# Mutating a nanobody against a DUF465 protein

The target is a DUF465 domain-containing protein from Aeromonadaceae: MTHTLAEEFPEHAEHITALKLNDEEFARLAREYHKVNHEIEGLEACNLPISDAEFESLKLRRLELKEQIYKGWFNGRG

The starting nanobody, numbered sequentially along its chain, is: QVQLVESGGGLVQAGGSLRLSCTASGRTSNTRVMAWFRQAPGKERDRVSAIYLALGRTWYHDSVKGRFTISRDNAKNTVYLQMNSLKPEDTAVYYCAAYSWSYGPDFEVKAYWGQGTQVTVSS

Here is the predicted structure of the unmutated complex.
């Protein structure tokens, strides 16, 4: 499994664990990120039986979720 | 574990049609993609068609577009391959495949294969 939140934010790995338990909005976004990441990696493993445009949309969604998490919790904003 | 059983293969004249079926049983709740592959003697196994079950999206190899149609019956855990306008070069053993994965921390894509069904297209 690649692109986990801990891998994408290694300097915040301990905070991710605590935030999943203690912050409802963080937990919601983390779950959505996790589901999208699993779909991307599963589709890659079976040689992409969807259109290029749809696969790129999934990757864009994963990036959008990562950016929301960064902006909400990790860019110095509290 | 997922078990796959294909049926519907046989001998058909060029220009004819066949419908293949593949029924999945066992732990099917995590199956995300079902696909048809084919392998002619001395050739590599090639993907012919696939369906991504979450979105109902289908994929076809260029050599079969417009002639083959994949479809599903989720109530029966069955996918079909309708093969029309068959050509001698479609002759092969056709295999059903299923790809499963869960959301768990031990992410792994599991692939399951049927035993295959022979399709022979004569001139």

Every structure and binding change here is a computed prediction, not a measurement.

## Round 1

Q: Could you help me understand how p.Ser102Val and p.Phe107Asn affect the binder's recognition of the target?

A: Predicted recognition suffers, so the starting design remains the parent sequence, the one each round builds on. In CDR3, Ser102 makes a backbone hydrogen bond to target His38, while Phe107 packs against target Met1, His38 and Glu41. The variant has no reliable pose, perhaps because small, polar asparagine cannot cover that patch.

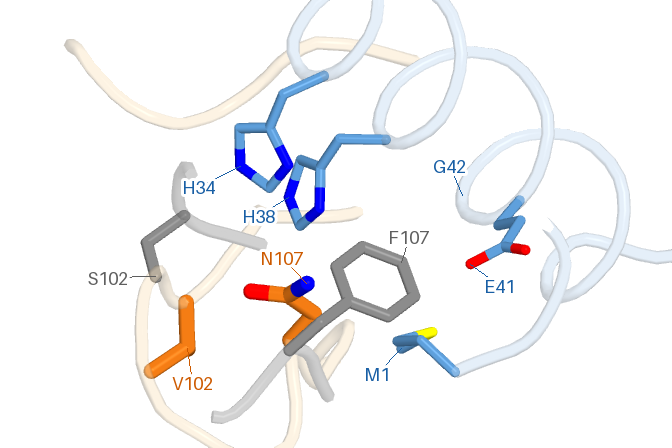
Binder p.Phe107Asn and p.Ser102Val near target Met1, His38 and Glu41, with old side chains gray, new ones orange and target residues blue. Only one of the repeated predictions is pictured each time, with dashes for its possible hydrogen bonds; the discussion ignores those that don't recur across predictions.

## Round 2

Q: Do p.Tyr103Phe and p.Phe107Asn reduce the binder's affinity?

A: Yes, they are predicted to reduce it, and both are dropped. Binder Tyr103 rests on target Lys35 and His38, hydrogen-bonds to Glu39 and makes a backbone bond to His34. Phenylalanine lacks its hydroxyl, and Phe107's ring is gone too, but without a trustworthy pose the cause stays open.

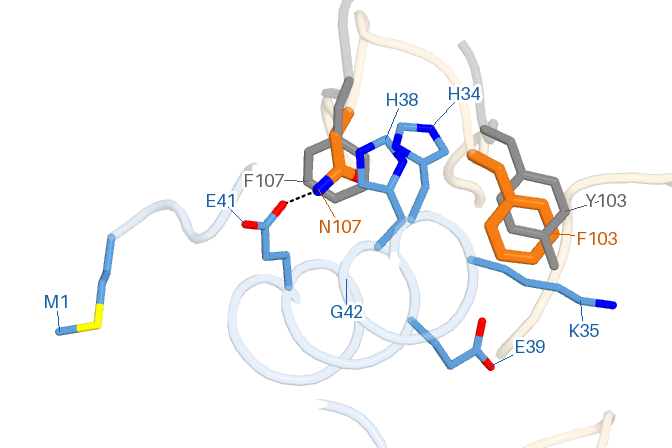
Binder p.Tyr103Phe and p.Phe107Asn near target Lys35, His38 and Glu39.

## Round 3

Q: How do p.Tyr52Leu and p.Tyr99Ile look for binding?

A: Poor; modelled binding deteriorates, and the parent sequence stays. Tyr52 in CDR2 hydrogen-bonds to target Glu39 and touches Leu43 and Ile50, while Tyr99 in CDR3 covers target Cys46. The replacements are shorter and have no hydroxyl, which may be why no convincing complex emerges.

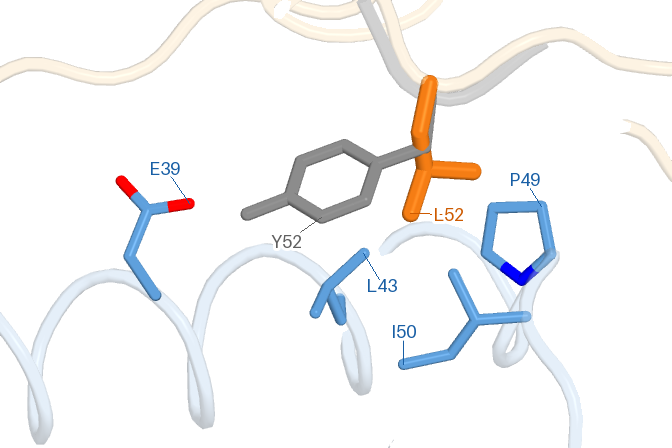
Binder p.Tyr52Leu, laid onto the parent's pose, near target Glu39, Leu43 and Ile50.

## Round 4

Q: With p.Gly104Asp and p.Phe107Gln, would you call the result a stronger or weaker binder?

A: Weaker, by prediction, so neither is kept. Gly104 in CDR3 only grazes target His38. Aspartate adds charge and restricts the backbone, while glutamine replaces Phe107's flat packing surface with a flexible polar chain. Either could contribute, as the pose is too uncertain to read.

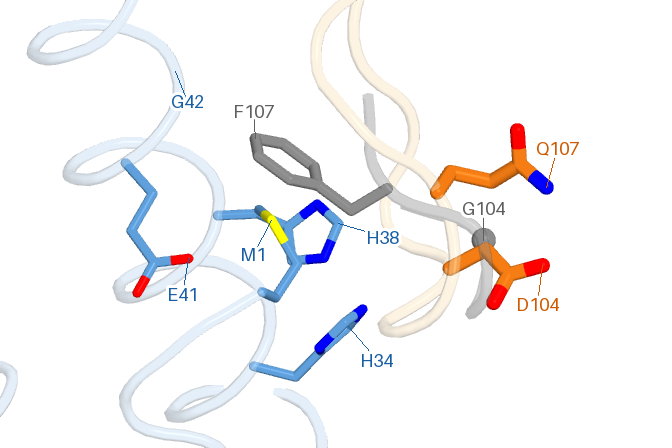
Binder p.Phe107Gln and p.Gly104Asp near target Met1, His38 and Glu41.

## Round 5

Q: What do p.Val33Ile and p.Ser102Asp do to recognition of the target?

A: Recognition is expected to suffer, and both are discarded. Val33 in CDR1 sits against target Cys46 and Pro49, where isoleucine might be crowded. Binder Asp102 could also be unwelcome near the acidic target residues that follow His38. Both ideas are guesses, since the variant cannot be placed reliably.

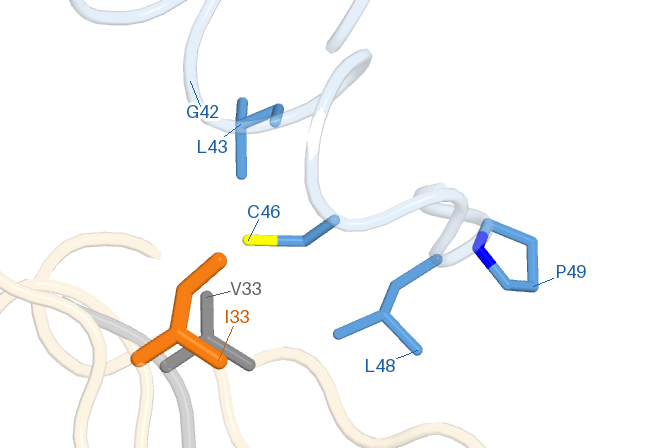
Binder p.Val33Ile near target Cys46 and Pro49.

## Round 6

Q: Do p.Ser102Glu and p.Phe107Tyr lower affinity for the target?

A: Yes, computed affinity falls, leaving the parent sequence unchanged. Tyrosine preserves the ring that lies on target Met1, His38 and Glu41, but adds a hydroxyl to accommodate. Glutamate puts negative charge on CDR3, which faces an acidic helix. No dependable pose shows which matters.

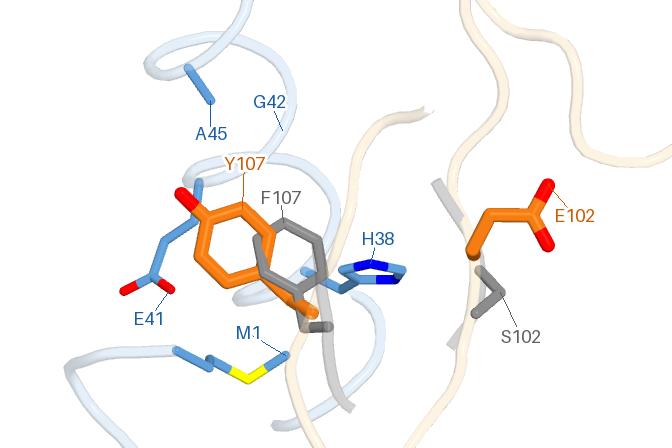
Binder p.Phe107Tyr and p.Ser102Glu near target Met1, His38 and Glu41.

## Round 7

Q: What is the binding outlook for p.Arg57Tyr and p.Phe107Met?

A: Promising: predicted binding improves, and both enter the parent sequence. In CDR2, Tyr57 gives up arginine's salt bridge with target Glu54 but still packs there and adds Ile50. Binder Met107 keeps target His38 and Glu41, though not Met1.

Elsewhere, binder Ala50 meets target Pro49, binder Trp59 reaches target Ile50, and framework Arg47 gains a hydrogen bond to the backbone of target Leu48. A closer grip on this hydrophobic loop plausibly outweighs the lost salt bridge and the lost bond from binder Tyr103 to target Glu39. Neither mutation can be credited alone.

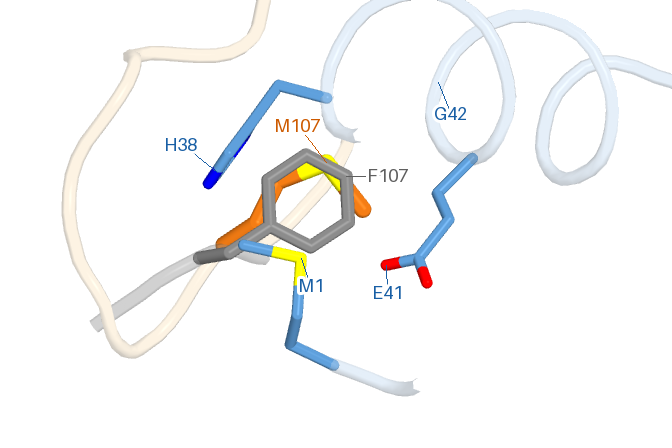
Binder p.Phe107Met near target Met1, His38 and Glu41.

## Round 8

Q: If p.Tyr52Phe and p.Leu55Arg are made, is the binder stronger or weaker?

A: Weaker in the prediction, so the pair is dropped. In CDR2, Leu55 merely brushes target Leu58, whereas Arg55 packs against it and forms a salt bridge with Glu39. Binder Phe52 extends its packing from target Leu43 to Glu39 and Leu58.

However, binder Val33 leaves target Pro49, and binder Arg47 loses its bonds to the backbone of target Cys46 and Leu48. That may cost more than the new contacts provide.

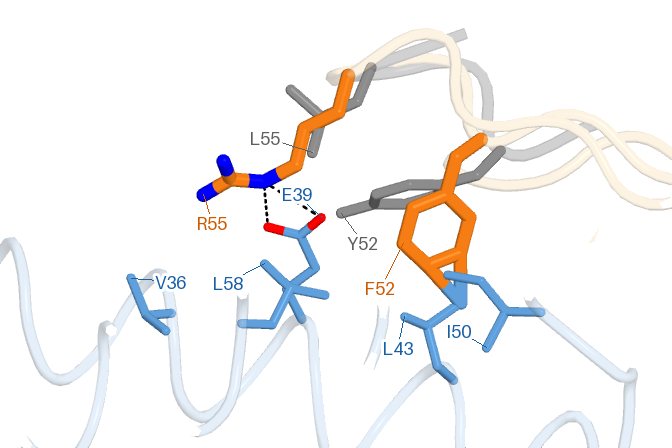
Binder p.Tyr52Phe and p.Leu55Arg near target Glu39, Leu43 and Leu58.

## Round 9

Q: Can you explain the effect of p.Thr31Ile and p.Leu55Arg on recognition?

A: Predicted recognition improves greatly, and both join the parent sequence. Binder Arg55 again pairs its charge with target Glu39 and lays its long chain against Leu58, this time with Tyr52 retained and the loop contacts intact. Binder Met107 also reaches target Met1.

Position 31 in CDR1 makes no lasting target contact before or after. Arginine is thus the more visible explanation, although an indirect effect of isoleucine cannot be excluded.

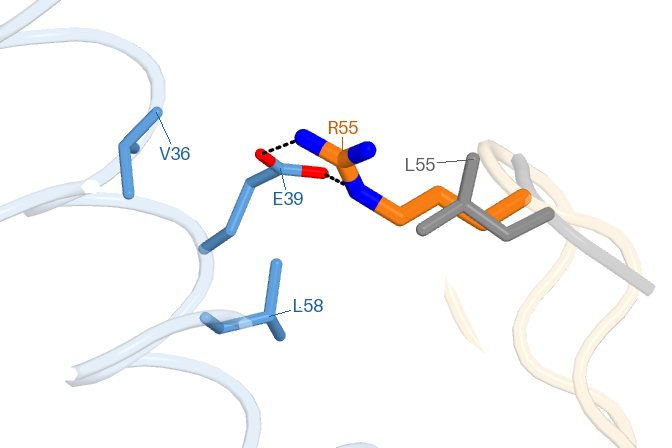
Binder p.Leu55Arg near target Val36, Glu39 and Leu58.

## Round 10

Q: Do p.Ser102Gly and p.Tyr103Phe reduce affinity?

A: Yes, predicted affinity drops sharply, and neither is retained. Binder Gly102 gains a backbone bond to target His38, and Phe103 spreads from His38 onto His34 and Lys35. Yet binder Val33 loses target Pro49, and binder Arg47 loses its bond to target Cys46. As in round 8, extra helix contacts seem not to compensate.

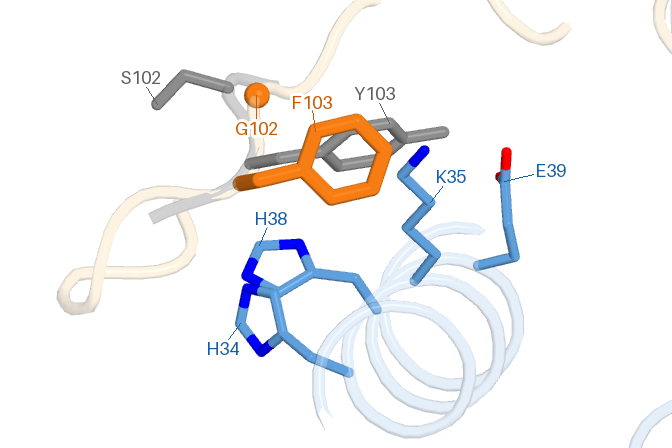
Binder p.Tyr103Phe and p.Ser102Gly near target His34, Lys35 and His38.

## Round 11

Q: How does binding look with p.Ala50Arg and p.Arg55Lys?

A: Very poor; computed binding deteriorates steeply, so the parent sequence stands. Binder Lys55 keeps the positive charge but holds neither target Glu39 nor Leu58, perhaps lacking arginine's reach. In CDR2, Arg50 trades alanine's packing on target Pro49 for a bond to its backbone and contact with Leu48. Its bulk may disturb the loop, where binder Val33, Arg47 and Tyr57 each lose a contact.

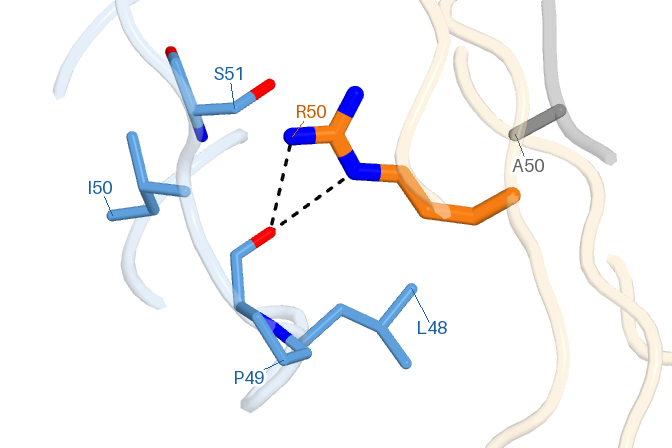
Binder p.Ala50Arg near target Leu48, Pro49 and Ile50.

## Round 12

Q: Would p.Tyr57His and p.Tyr103Val give a stronger or weaker binder?

A: Much weaker, as modelled, and both are set aside. Binder His57 keeps target Ile50 and Glu54, even adding a hydrogen bond to the latter, and binder Val103 still touches target His38. The contacts do not explain the drop, though both replacements offer less surface than tyrosine.

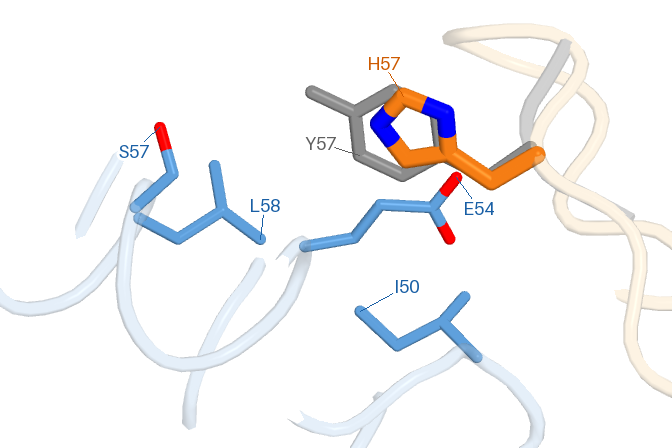
Binder p.Tyr57His near target Ile50 and Glu54.

## Round 13

Q: How do p.Tyr103His and p.Met107Thr change recognition of the target?

A: Predicted recognition suffers badly, and the parent sequence is unchanged. Binder His103 swaps packing on target His38 for a backbone hydrogen bond. Binder Thr107 hydrogen-bonds to target Glu41 but no longer spans Met1 and His38. With neither side chain covering His38, the new polar bonds appear a poor exchange.

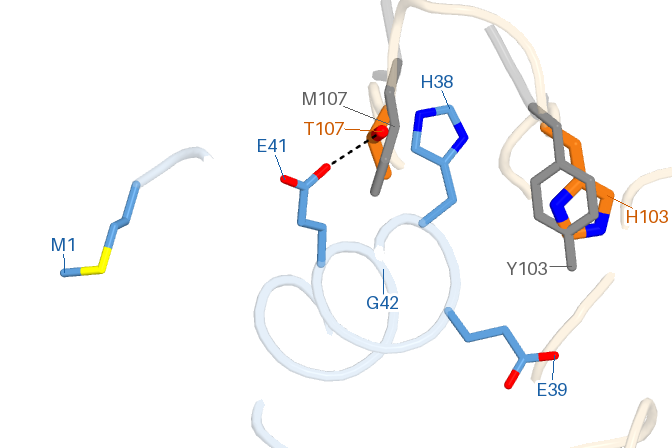
Binder p.Met107Thr and p.Tyr103His near target Met1, His38 and Glu41.

## Round 14

Q: Is affinity reduced by p.Tyr52Met and p.Trp59Leu?

A: Yes, a reduction is predicted, so neither carries forward. Binder Met52 packs on target Glu39 and Leu43 but cannot supply the hydrogen bond that Tyr52 makes to Glu39 in this parent sequence. In CDR2, Leu59 still touches target Pro49 and Ile50, probably covering less of them than tryptophan does.

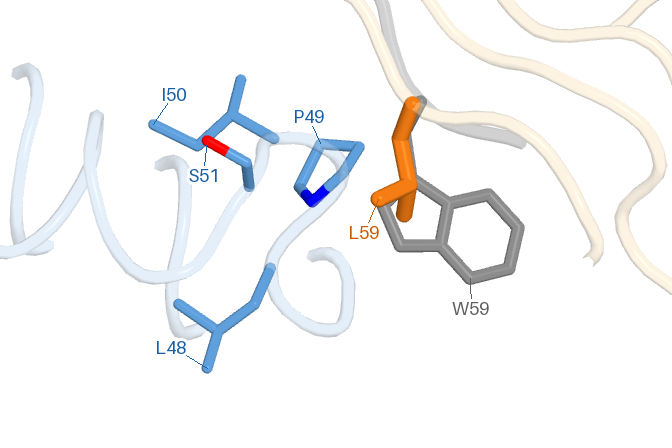
Binder p.Trp59Leu near target Pro49 and Ile50.

## Round 15

Q: How do p.Trp59Leu and p.Met107Asn look for binding?

A: Very poor; expected binding falls a long way, and both are rejected. Binder Trp59 covers target Pro49 and Ile50, while binder Met107 spans target Met1, His38 and Glu41. Shrinking both may loosen two separate patches at once, though there is no credible pose to confirm it.

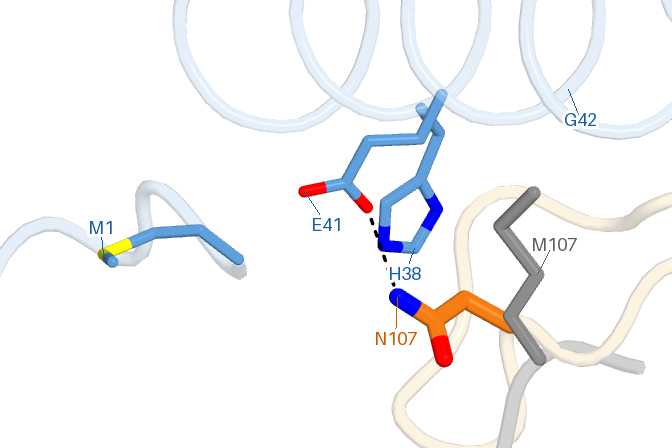
Binder p.Met107Asn near target Met1, His38 and Glu41.

## Round 16

Q: Would you call the binder stronger or weaker after p.Tyr52Leu and p.Tyr103Asp?

A: Far weaker, computationally, so the parent sequence holds. Binder Leu52 keeps target Leu43 but loses Glu39. Binder Asp103 makes a backbone bond to target His34 in place of packing on His38, and binder Gly104 loses its own backbone bond to His38. Val33 and Arg47 also shed contacts, suggesting that the disturbance spreads across the binder's face.

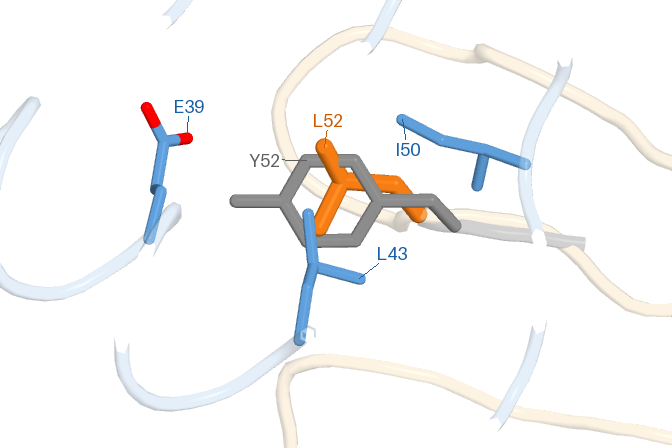
Binder p.Tyr52Leu near target Glu39, Leu43 and Ile50.

## Round 17

Q: I wonder how p.Ala50Phe and p.Arg55Trp affect recognition?

A: Modelled recognition suffers heavily, and neither is adopted. Tryptophan cannot reproduce binder Arg55's salt bridge to target Glu39, and phenylalanine may be too large where binder Ala50 meets target Pro49. With no well-defined pose, both explanations are tentative.

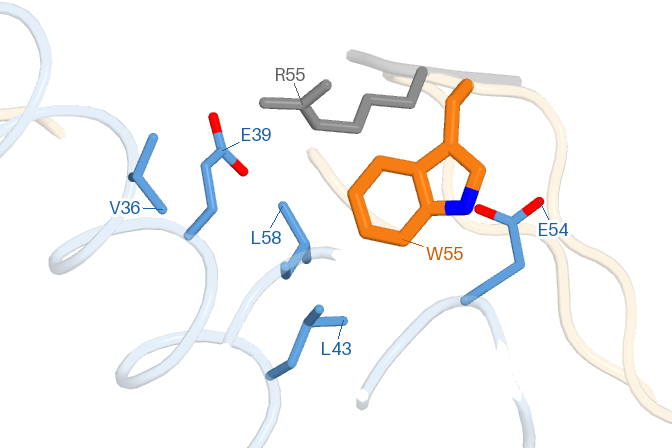
Binder p.Arg55Trp near target Glu39 and Leu58.

## Round 18

Q: Do p.Tyr52Ile and p.Met107Leu weaken affinity for the target?

A: Yes, predicted affinity is much lower, and both are dropped. Binder Leu107 keeps methionine's partners and adds target Gly42. Binder Ile52 keeps target Leu43 and gains Ile50 but loses Glu39. Despite new polar contacts from binder Arg55 and Tyr57, its Val33, Arg47 and Trp59 each lose a contact around the target loop. The contacts point more toward position 52, without isolating it.

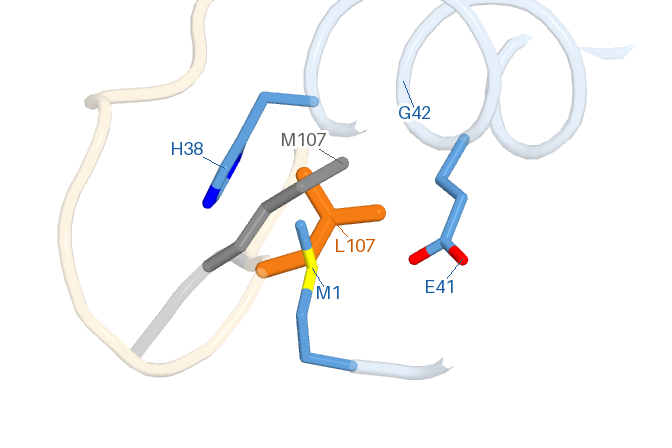
Binder p.Met107Leu near target Met1, His38, Glu41 and Gly42.

## What this target wants

The best design comes from round 9 and carries p.Thr31Ile, p.Leu55Arg, p.Arg57Tyr and p.Phe107Met. It is predicted to bind far better than the start, with moderate confidence in its interface.

Its sequence is: QVQLVESGGGLVQAGGSLRLSCTASGRTSNIRVMAWFRQAPGKERDRVSAIYLARGYTWYHDSVKGRFTISRDNAKNTVYLQMNSLKPEDTAVYYCAAYSWSYGPDMEVKAYWGQGTQVTVSS

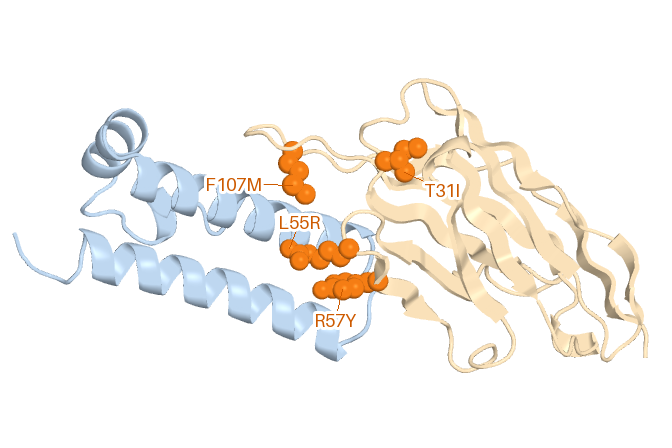
The whole final complex, with the target pale blue, the binder pale orange and side chains that differ from the start as orange spheres.

The predictions favor a close fit around the target's Cys46 to Ile50 stretch. Binder Val33 and a small Ala50 meet Pro49, aromatic Tyr57 and Trp59 cover Ile50, Tyr99 and Trp101 rest on Cys46, and Arg47 hydrogen-bonds to the backbone. Every variant seen to lose both the Val33 contact with Pro49 and the Arg47 bond to Cys46 fares worse.

At target Glu39, they favor binder Arg55 for its salt bridge and Tyr52 for its ring and hydroxyl. Around target His38, they favor packing from binder Tyr103 and a long, hydrophobic Met107.

They disfavor bulk at binder position 50, replacing Tyr52, Arg55 or Tyr103, shrinking Trp59, acidic residues at 102 to 104, and polar side chains at 107. Since every mutation is tested in a pair, these preferences are inferences. Extra hydrogen bonds alone do not ensure better predicted binding, especially when they come at the expense of packing.